# Mutating an antibody Fv against a helix-turn-helix protein

The target was a helix-turn-helix domain-containing protein from Actinomycetes, possibly one domain of a longer chain.

Target sequence: MSPLRYQKHLRLLSARRQLLAGDATAAQVAHTVGYTSATQFSREYRAFYGLPPVQDITRVRASTTFRDGCRSDEGAVDQAVSMSRSR

The site was a largely helical surface, with several basic side chains around a nonpolar patch. The binder was an antibody Fv.

Starting design: VH: EVQLVESGGGLIQPGGSLRLSCSASEFTLSEYVITWVRQAPGKGLEWVSIIYIAGTTSYADSVKGRFSISRDDSRNTLYLQMNSLRAEDTAVYYCARYSVDDDDDDDDYDIDIWGQGTMVTVSS VL: QSALTQPPSASGSPGQSVTISCTGTRSDVRNMEDASWYQQHPGKAPKLIISEDGKRPSGVPARFSGSKSGNRASLTVSGLQTEDEADYYCSSPVKNKYEYVFGTGTKVTVL

The predicted pose of the binder on its target:
Amino acid sequence: MSPLRYQKHLRLLSARRQLLAGDATAAQVAHTVGYTSATQFSREYRAFYGLPPVQDITRVRASTTFRDGCRSDEGAVDQAVSMSRSR
Amino acid sequence: EVQLVESGGGLIQPGGSLRLSCSASEFTLSEYVITWVRQAPGKGLEWVSIIYIAGTTSYADSVKGRFSISRDDSRNTLYLQMNSLRAEDTAVYYCARYSVDDDDDDDDYDIDIWGQGTMVTVSS
Amino acid sequence: QSALTQPPSASGSPGQSVTISCTGTRSDVRNMEDASWYQQHPGKAPKLIISEDGKRPSGVPARFSGSKSGNRASLTVSGLQTEDEADYYCSSPVKNKYEYVFGTGTKVTVL
């Protein structure tokens, strides 16, 4: 994995954790983790997790089984996080 | 060259199983979104399955519970395990990569690399 | 039943323009802002011709252009040439799911 892509992965792990915490908008989180473009953040986020930031968080909250972001901003995430395993 | 090569297709009876492979050259599969797309003879393209960079997988309703997508990073290879095959699964199966450039201004959800496909025929 | 509907065929003479529509018919694919377009010649794998941001990949002729409005995306081939005879598919992600869909496909014939 290239150093640039590794940095992007770490940013996206941190971003998801911050979004799940519920205190910040997607645009605020994008800026905090080092993106200058919210559009670029959304596209890269989707490639990593499968949904854009707002849709991903909405889906997680609709499941009602996960709110803590028990997967951190490090390492590949096990498939959709469930009550049976956090990473 | 940057390419994907599918293999493992063939003739199988209904109810049988096959495992398709997709080998990547000159790029690392786990850094990209990878998908399986199929095309029945004389028909259009049908999305089958996808694996995202973080490992989330998804399947078309027509194959849920029967097909499983997986990735072996040590071999740089994607797999499609197909169980309980039916006649309607007869198709050419393409492995395809979504574009996620190292260049930040070109991160689109578009398939930029297609394999040449492997034929699966389900017939008694 | 298909979430993305295209006309089954379209035709034109060399030099004319052909426009192909892709219409989202389900609520989860009615916003076509992320639609992309693929060209497939007989016996070949598909090839991206219009990305979801509306750009043409390197090597795609300028006579191909995409547009979108509401639940409809369109591909226009201006200055039609014989090598443009192919099948064309739109594709879109599905809102709020991890899924993708392809359009029903359009066979373009050059007369």

Binder residues carry the prefix H: (heavy) or L: (light), and target residues carry none. Numbering is sequential along each chain. At the start, CDR-H2 lay against Ala47 through Gly50, CDR-H1 met Met1 and Arg5, the aspartate-rich CDR-H3 paired with Arg5, Lys8 and Arg43, and CDR-L3 reached Leu51, Gln55 and Arg59.

All structures and outcomes here are predictions, with no measured affinities behind them. A script chose the mutations, and each mutant was built on and compared with the best design so far, called the baseline.

## 1. H:Y52F

H:Y52F was predicted to bind worse and was dropped. The CDR-H2 ring still rested on Ala47 and Gly50, but without its hydroxyl it no longer packed against Tyr49. The backbone of L:Asn96 also lost its hydrogen bond to Arg59, and either loss may have contributed.

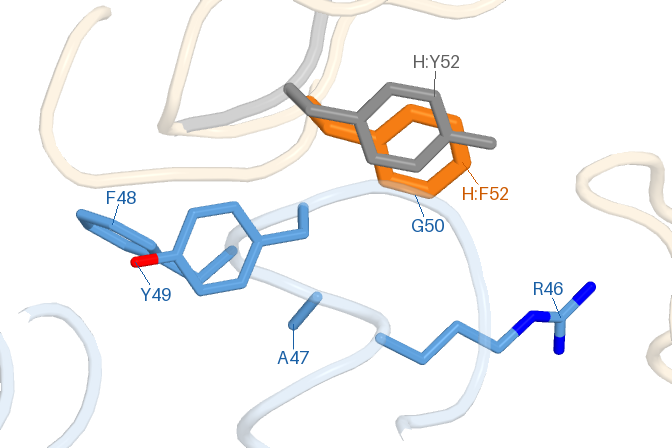
H:Y52F, with the old side chain in gray, the new one in orange and target residues Arg46 through Gly50 in blue. Here and below, any dashes link polar atoms that lie close in one sampled model; the text goes by what most predictions agree on, which may be fewer bonds.

## 2. H:D108Q

H:D108Q was predicted to be tolerated, without displacing the baseline. Removing this CDR-H3 charge broke a salt bridge to Arg43, while neighbouring H:Tyr109 gained packing against that arginine, perhaps in compensation.

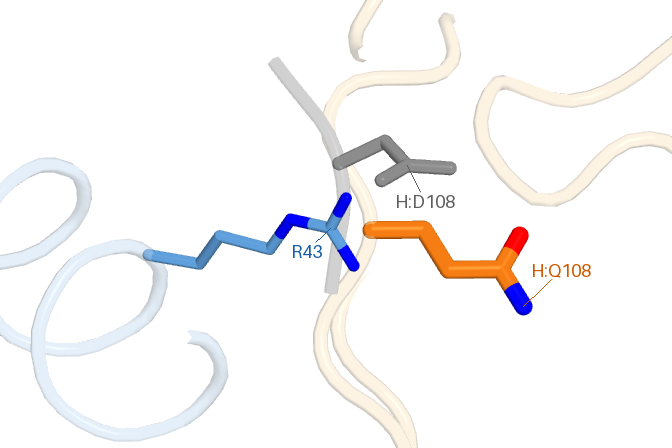
H:D108Q beside target Arg43.

## 3. L:Y100H

L:Y100H was expected neither to help nor to hurt and was not kept. The CDR-L3 tyrosine had only grazed Arg46, and histidine made no stable contact. The pose shifted: L:Tyr98 traded Gly50 and Leu51 for Arg46 and Ala47, and L:Asn96 lost its hydrogen bond to Arg59.

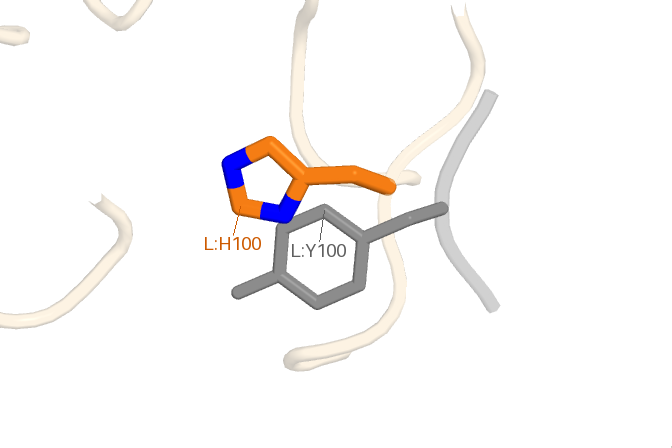
L:Y100H, with the old binder overlaid on the new pose and no target residue near enough to draw.

## 4. H:E31D

H:E31D gave a better predicted binder and became the baseline. In CDR-H1, glutamate had packed against Met1 and Arg5, hydrogen-bonding to the backbone of the first and forming a salt bridge with the second. Aspartate, one methylene shorter, kept only the Arg5 packing in this model, and H:Asp102 came near the like-charged Glu44. These contacts did not explain the gain.

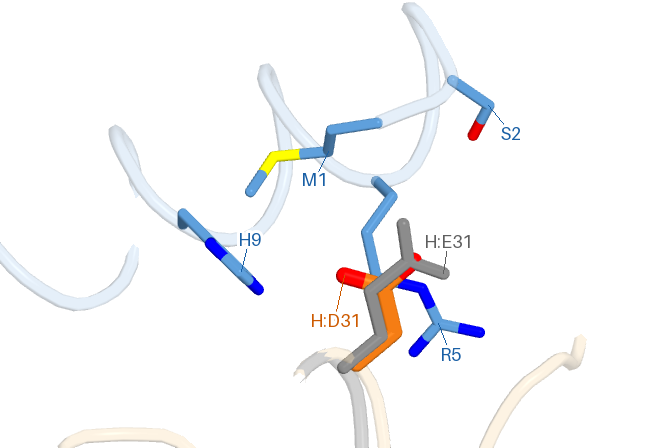
H:E31D with target Met1, Ser2, Arg5 and His9.

## 5. H:T56E + H:S58D

H:T56E + H:S58D was inferior by the score and was discarded. In CDR-H2, H:Glu56 replaced threonine's faint contacts with packing against Tyr49 and a salt bridge to Arg59, while position 58 remained without a stable partner. H:Asp102 was no longer near Glu44, but L:Asn96 lost its hydrogen bond to Gln55. A new salt bridge was thus no guarantee of improvement.

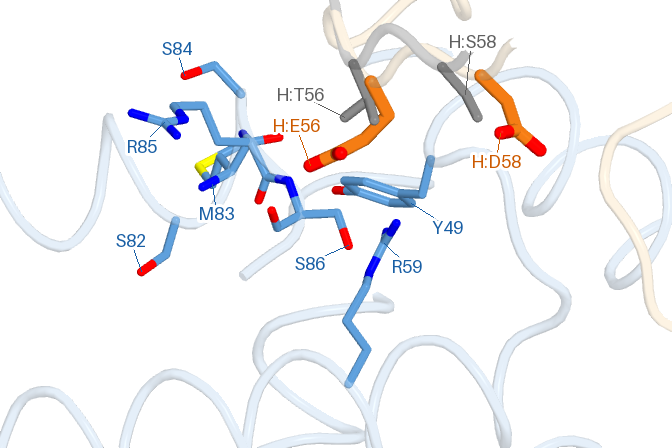
H:T56E + H:S58D with target Tyr49, Arg59 and Ser82 through Ser86.

## 6. H:D108S + H:Y109L + L:K95T

H:D108S + H:Y109L + L:K95T was predicted to be advantageous, and all three mutations were carried forward. In the baseline, H:Tyr109 of CDR-H3 had only brushed Arg43 and Arg46, whereas leucine settled against Arg46 and Ala47. Position 108 went from no stable contact to a faint one with Arg43, and L:Thr95 stayed peripheral, near Gln55 and Arg85. Leucine plausibly suited the alanine methyl and the arginine's aliphatic stem, but its contribution was not isolated.

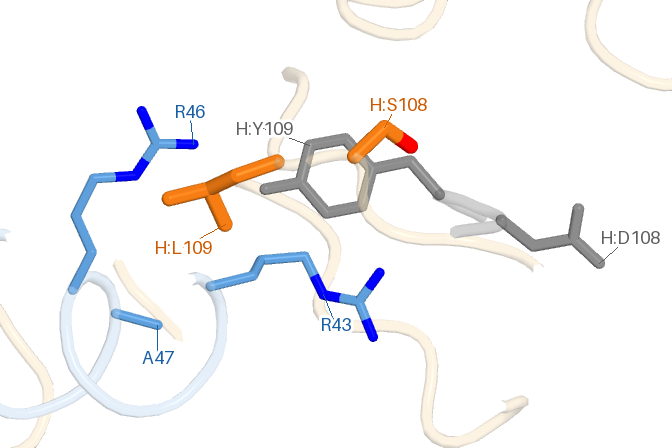
H:Y109L + H:D108S with target Arg43, Arg46 and Ala47, the old binder overlaid on the new pose.

## 7. H:L109E + L:N31Y

H:L109E + L:N31Y was predicted to be severely damaging and was rejected. Glutamate exchanged leucine's packing against Arg46 and Ala47 for a salt bridge to Arg46. Position 31 in CDR-L1 made no stable contact before or after. New contacts from H:Tyr32 to Arg5 and H:Asp102 to Lys8 did not rescue the mutant. Lost nonpolar packing was a plausible cause, although the light-chain mutation could also have mattered.

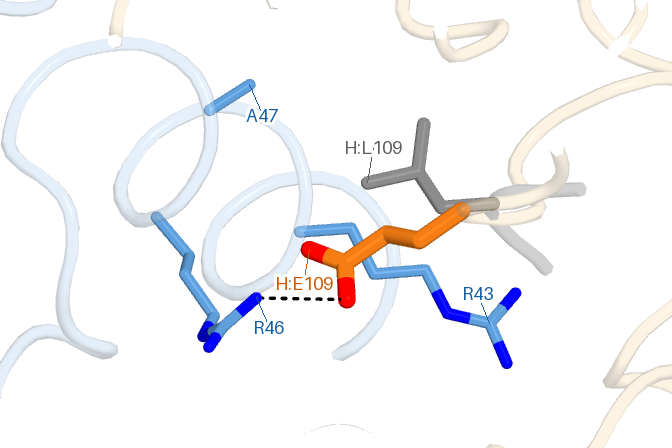
H:L109E with target Arg43, Arg46 and Ala47.

## 8. H:Y52T + H:D103P

A far poorer predicted binder came from H:Y52T + H:D103P, so the baseline stood. H:Tyr52 had covered Ala47 and Gly50, while H:Asp103 in CDR-H3 had scarcely reached Gln40. The mutant could not be placed reliably on the target, leaving no new contacts to interpret. Loss of the ring and proline's restriction of the loop were both possible causes.

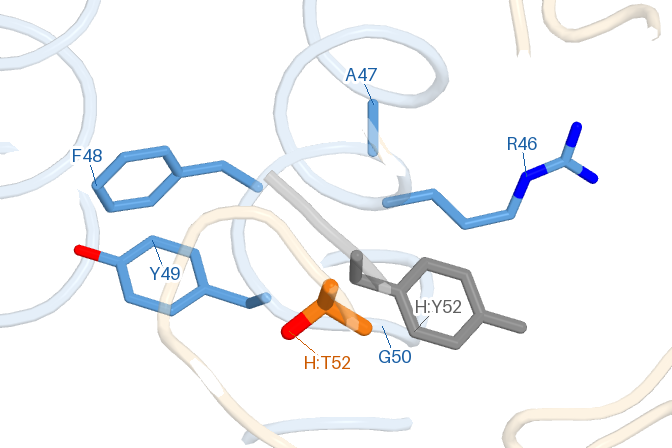
H:Y52T with target Arg46 through Gly50.

## 9. H:D102Q

H:D102Q was about level by the score and was not adopted. The CDR-H3 aspartate had formed a salt bridge with Lys8; glutamine found no lasting partner, and the pose shifted. That bridge appeared dispensable.

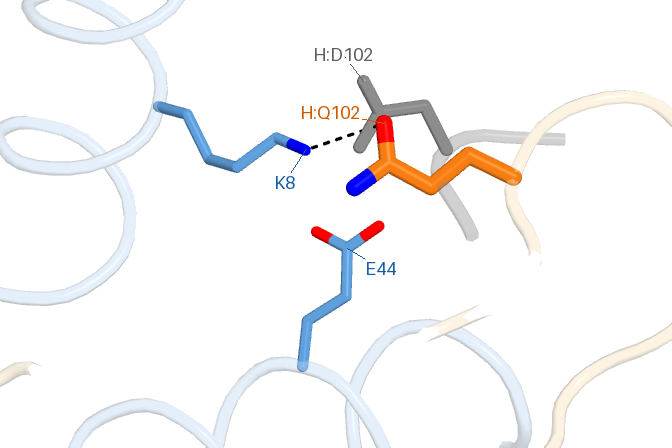
H:D102Q with target Lys8 and Glu44, the old binder overlaid on the new pose.

## 10. H:Y52W + H:D101S + H:S108E

H:Y52W + H:D101S + H:S108E was expected to hurt greatly and was dropped. Tryptophan added Arg46 and Tyr49 to the tyrosine's contacts, H:Glu108 turned a faint Arg43 contact into a salt bridge, and position 101 remained marginal. Elsewhere, H:Asp102 paired with Arg5, and both H:Ala54 and L:Tyr98 reached Tyr49. The added contacts did not account for the decline, and no single mutation could be blamed.

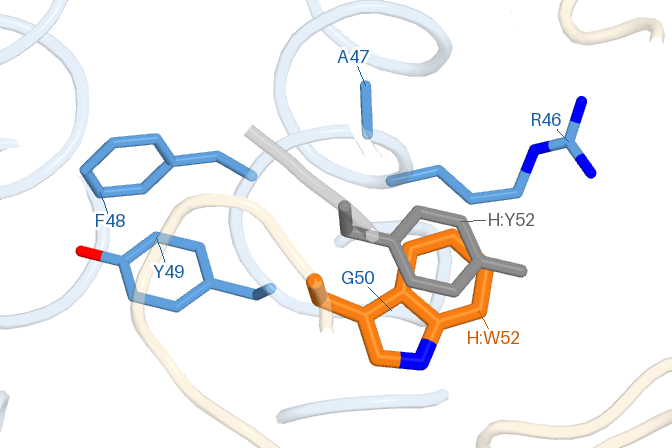
H:Y52W with target Arg46 through Gly50.

## 11. H:D104G

H:D104G was predicted to bind about as well as the baseline, which was retained. This CDR-H3 aspartate had only skimmed Thr36, Ser37 and Gln40, and glycine made no stable contact, suggesting that the side chain had contributed little.

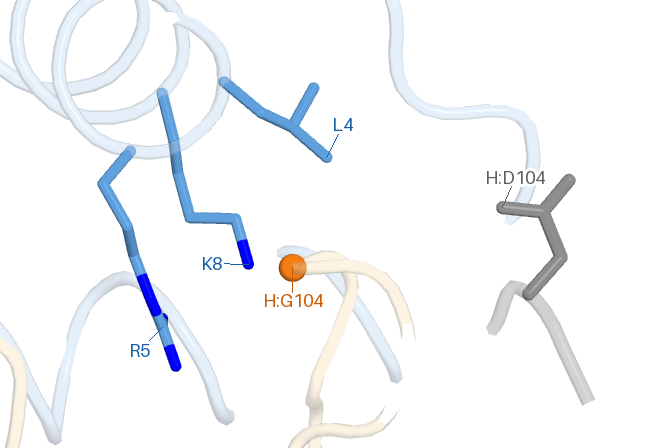
H:D104G with target Leu4, Arg5 and Lys8, the old binder overlaid on the new pose.

## 12. H:S30D + H:A54R + H:S108H

H:S30D + H:A54R + H:S108H was predicted to be tolerated but was not carried forward. In a shifted pose, H:Arg54 preserved alanine's packing and backbone hydrogen bond with Phe48, adding Tyr49 packing and a salt bridge to Glu74. Position 30 lost a slight contact with Arg5, and histidine at 108 grazed Arg43 as serine had. Because the Phe48 bond used the backbone, position 54 may have been free to accept a much larger side chain.

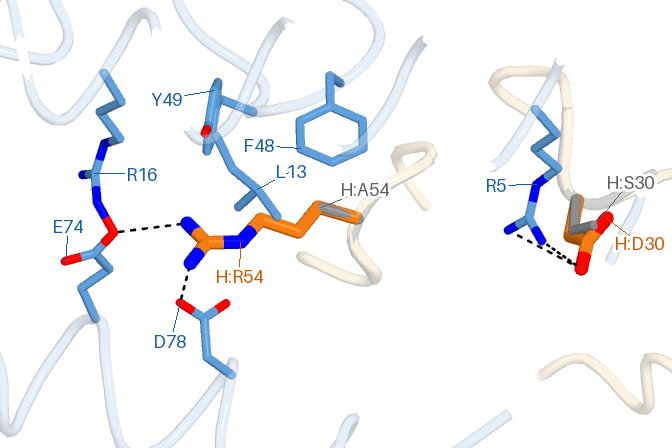
H:A54R + H:S30D with target Arg5, Phe48, Tyr49 and Glu74, the old binder overlaid on the new pose.

## 13. H:I53A

With H:I53A, the design was predicted to bind far worse, and isoleucine was retained. Alanine kept the backbone hydrogen bond to Ala47 and contact with Phe48, but no longer packed against Ala47. H:Asp31 also lost the Arg5 salt bridge it had in this baseline, while H:Tyr32 engaged that arginine. The result suggested that this CDR-H2 position needed nonpolar bulk as well as its backbone bond.

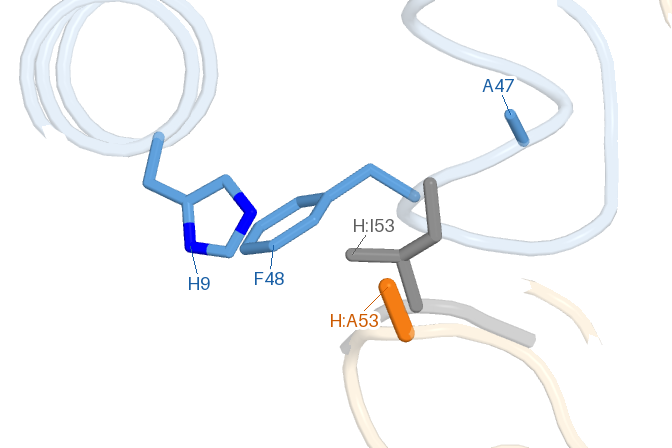
H:I53A with target His9, Ala47 and Phe48.

## 14. H:Y52W + H:V100I + H:D106N

H:Y52W + H:V100I + H:D106N was a poorer predicted binder and was set aside. Tryptophan again spread onto Arg46 and Tyr49, and L:Tyr98 also reached Tyr49. In CDR-H3, position 100 moved its faint contact from Ala47 to Arg43, and previously unengaged position 106 gained a backbone hydrogen bond to Arg43. Both tryptophan mutants fared badly, hinting at an awkward fit for the larger ring, though it was never tested alone.

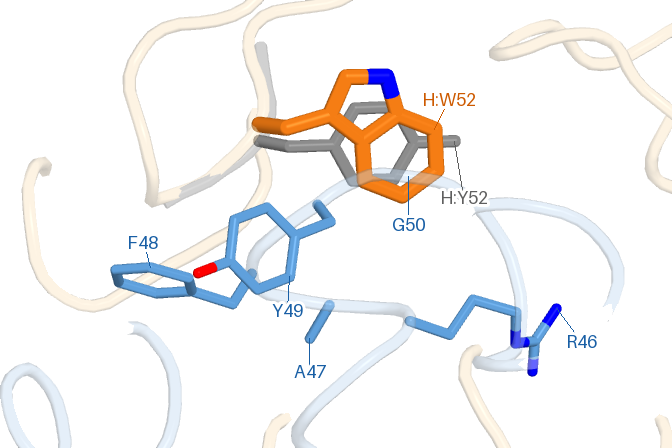
H:Y52W beside target Arg46, Ala47, Phe48, Tyr49 and Gly50.

## 15. L:Y100F

L:Y100F was expected to hurt and was not kept. Tyrosine and phenylalanine both made only glancing contact with Arg46, so the interface offered no clear explanation. Histidine had been tolerated on an earlier baseline, so a polar group may have been useful at this CDR-L3 position.

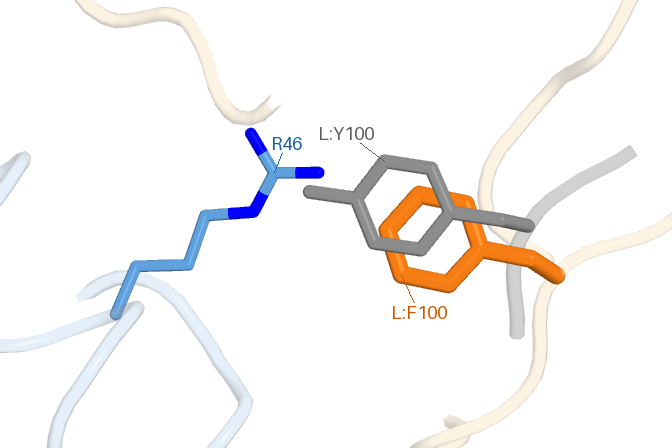
L:Y100F beside target Arg46.

## 16. H:T28G + H:D102L + L:N96P

H:T28G + H:D102L + L:N96P was far inferior by the score and was rejected. Glycine gave up a slight Arg5 contact, and leucine replaced the Lys8 salt bridge with packing. In CDR-L3, proline kept the backbone hydrogen bond to Arg59 but lost both the bond and the packing with Gln55. Proline's constrained backbone and missing amide hydrogen made it a suspect, but the three effects were not separated.

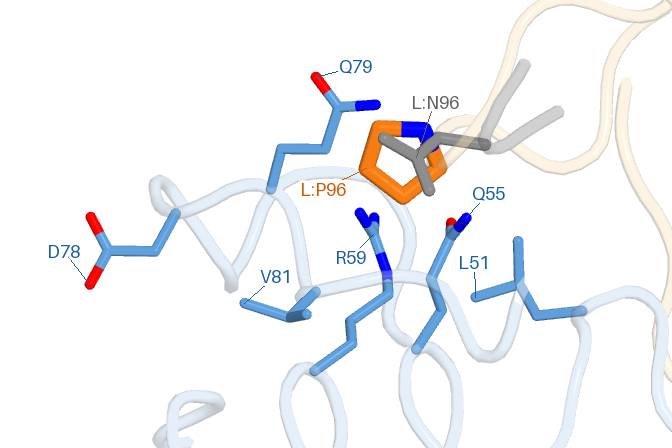
L:N96P with target residues including Leu51, Gln55 and Arg59.

## 17. H:Y52T

On its own, H:Y52T was predicted to be severely damaging, and the baseline held. As in mutant 8, no reliable pose emerged, showing that this mutation sufficed without H:D103P. A small, branched threonine probably could not replace a flat ring over the surface of Ala47 and Gly50.

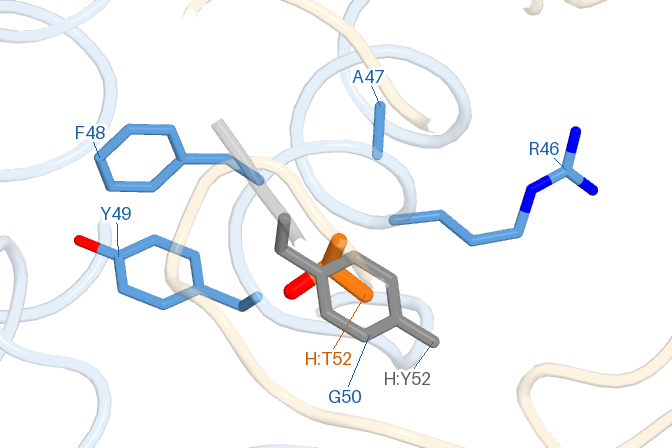
H:Y52T beside target Arg46, Ala47, Phe48, Tyr49 and Gly50.

## 18. H:D102Q + H:D107S

H:D102Q + H:D107S was predicted to bind better and became the baseline. H:Asp107 had only brushed Arg43, whereas serine nestled against Thr39, Gln40 and Arg43, with a backbone hydrogen bond to the arginine. Position 102 traded its Lys8 salt bridge for Gln40 packing, and H:Val100 gained packing against Arg43. Removing two negative charges may have let CDR-H3 settle closer to the helix bearing Glu44. Since H:D102Q alone had been neutral, the gain probably came from H:D107S or from the two together.

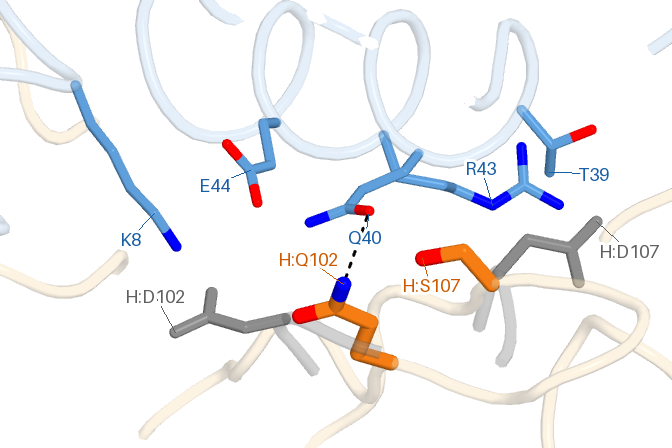
H:D107S + H:D102Q with target Lys8, Thr39, Gln40, Arg43 and Glu44.

## The resulting design

Mutant 18 was the best overall, a far better predicted binder than the start, with a confidently modelled interface. It carried H:E31D + H:D102Q + H:D107S + H:D108S + H:Y109L + L:K95T.

Final design: VH: EVQLVESGGGLIQPGGSLRLSCSASEFTLSDYVITWVRQAPGKGLEWVSIIYIAGTTSYADSVKGRFSISRDDSRNTLYLQMNSLRAEDTAVYYCARYSVDQDDDDSSLDIDIWGQGTMVTVSS VL: QSALTQPPSASGSPGQSVTISCTGTRSDVRNMEDASWYQQHPGKAPKLIISEDGKRPSGVPARFSGSKSGNRASLTVSGLQTEDEADYYCSSPVTNKYEYVFGTGTKVTVL

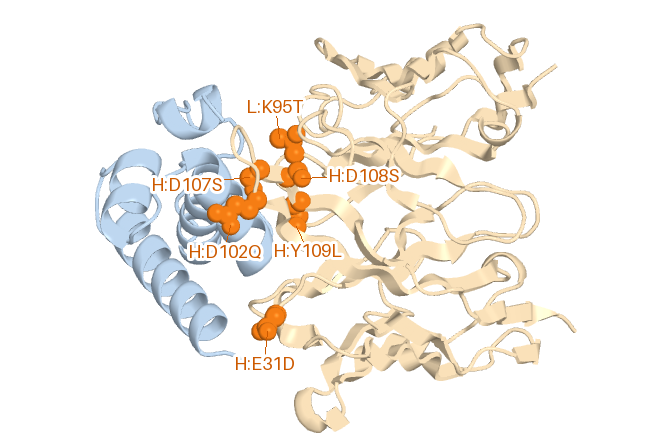
The whole final complex, with the target in pale blue, the binder in pale orange and side chains that differ from the start as orange spheres.

## What the predictions favored

The predictions favored close coverage of Ala47 through Gly50. That meant tyrosine at H:52, a bulky nonpolar isoleucine at H:53, and backbone hydrogen bonds from H:Ile53 to Ala47 and from H:Ala54 to Phe48. H:Val33 and H:Leu109 completed the packing around Ala47, though the leucine was only introduced alongside other mutations.

Along Thr39 through Glu44, they favored a less acidic CDR-H3, with small neutral serines at H:107 and H:108 and glutamine at H:102, each adopted as part of a combination. Acidic residues still had a place: aspartate was preferred to glutamate at H:31 beside Arg5, and the unmutated L:Asp34 and L:Glu52 paired with Arg43 and Arg46 in the final model. In CDR-L3, the L:Asn96 backbone bonded to Gln55 and Arg59, L:Tyr98 covered Gly50 and Leu51, and a polar ring appeared preferable at L:100.

The clearest changes to avoid were shrinking H:Tyr52 or H:Ile53 and replacing H:Tyr52 or L:Tyr100 with phenylalanine. Tryptophan at H:52, glutamate at H:109 and proline at L:96 were suspect, on the weaker evidence of combined mutants. Despite the site's many basic residues, no mutant that placed a new glutamate opposite an arginine improved predicted binding; the predictions instead favored snug packing and intact backbone hydrogen bonds.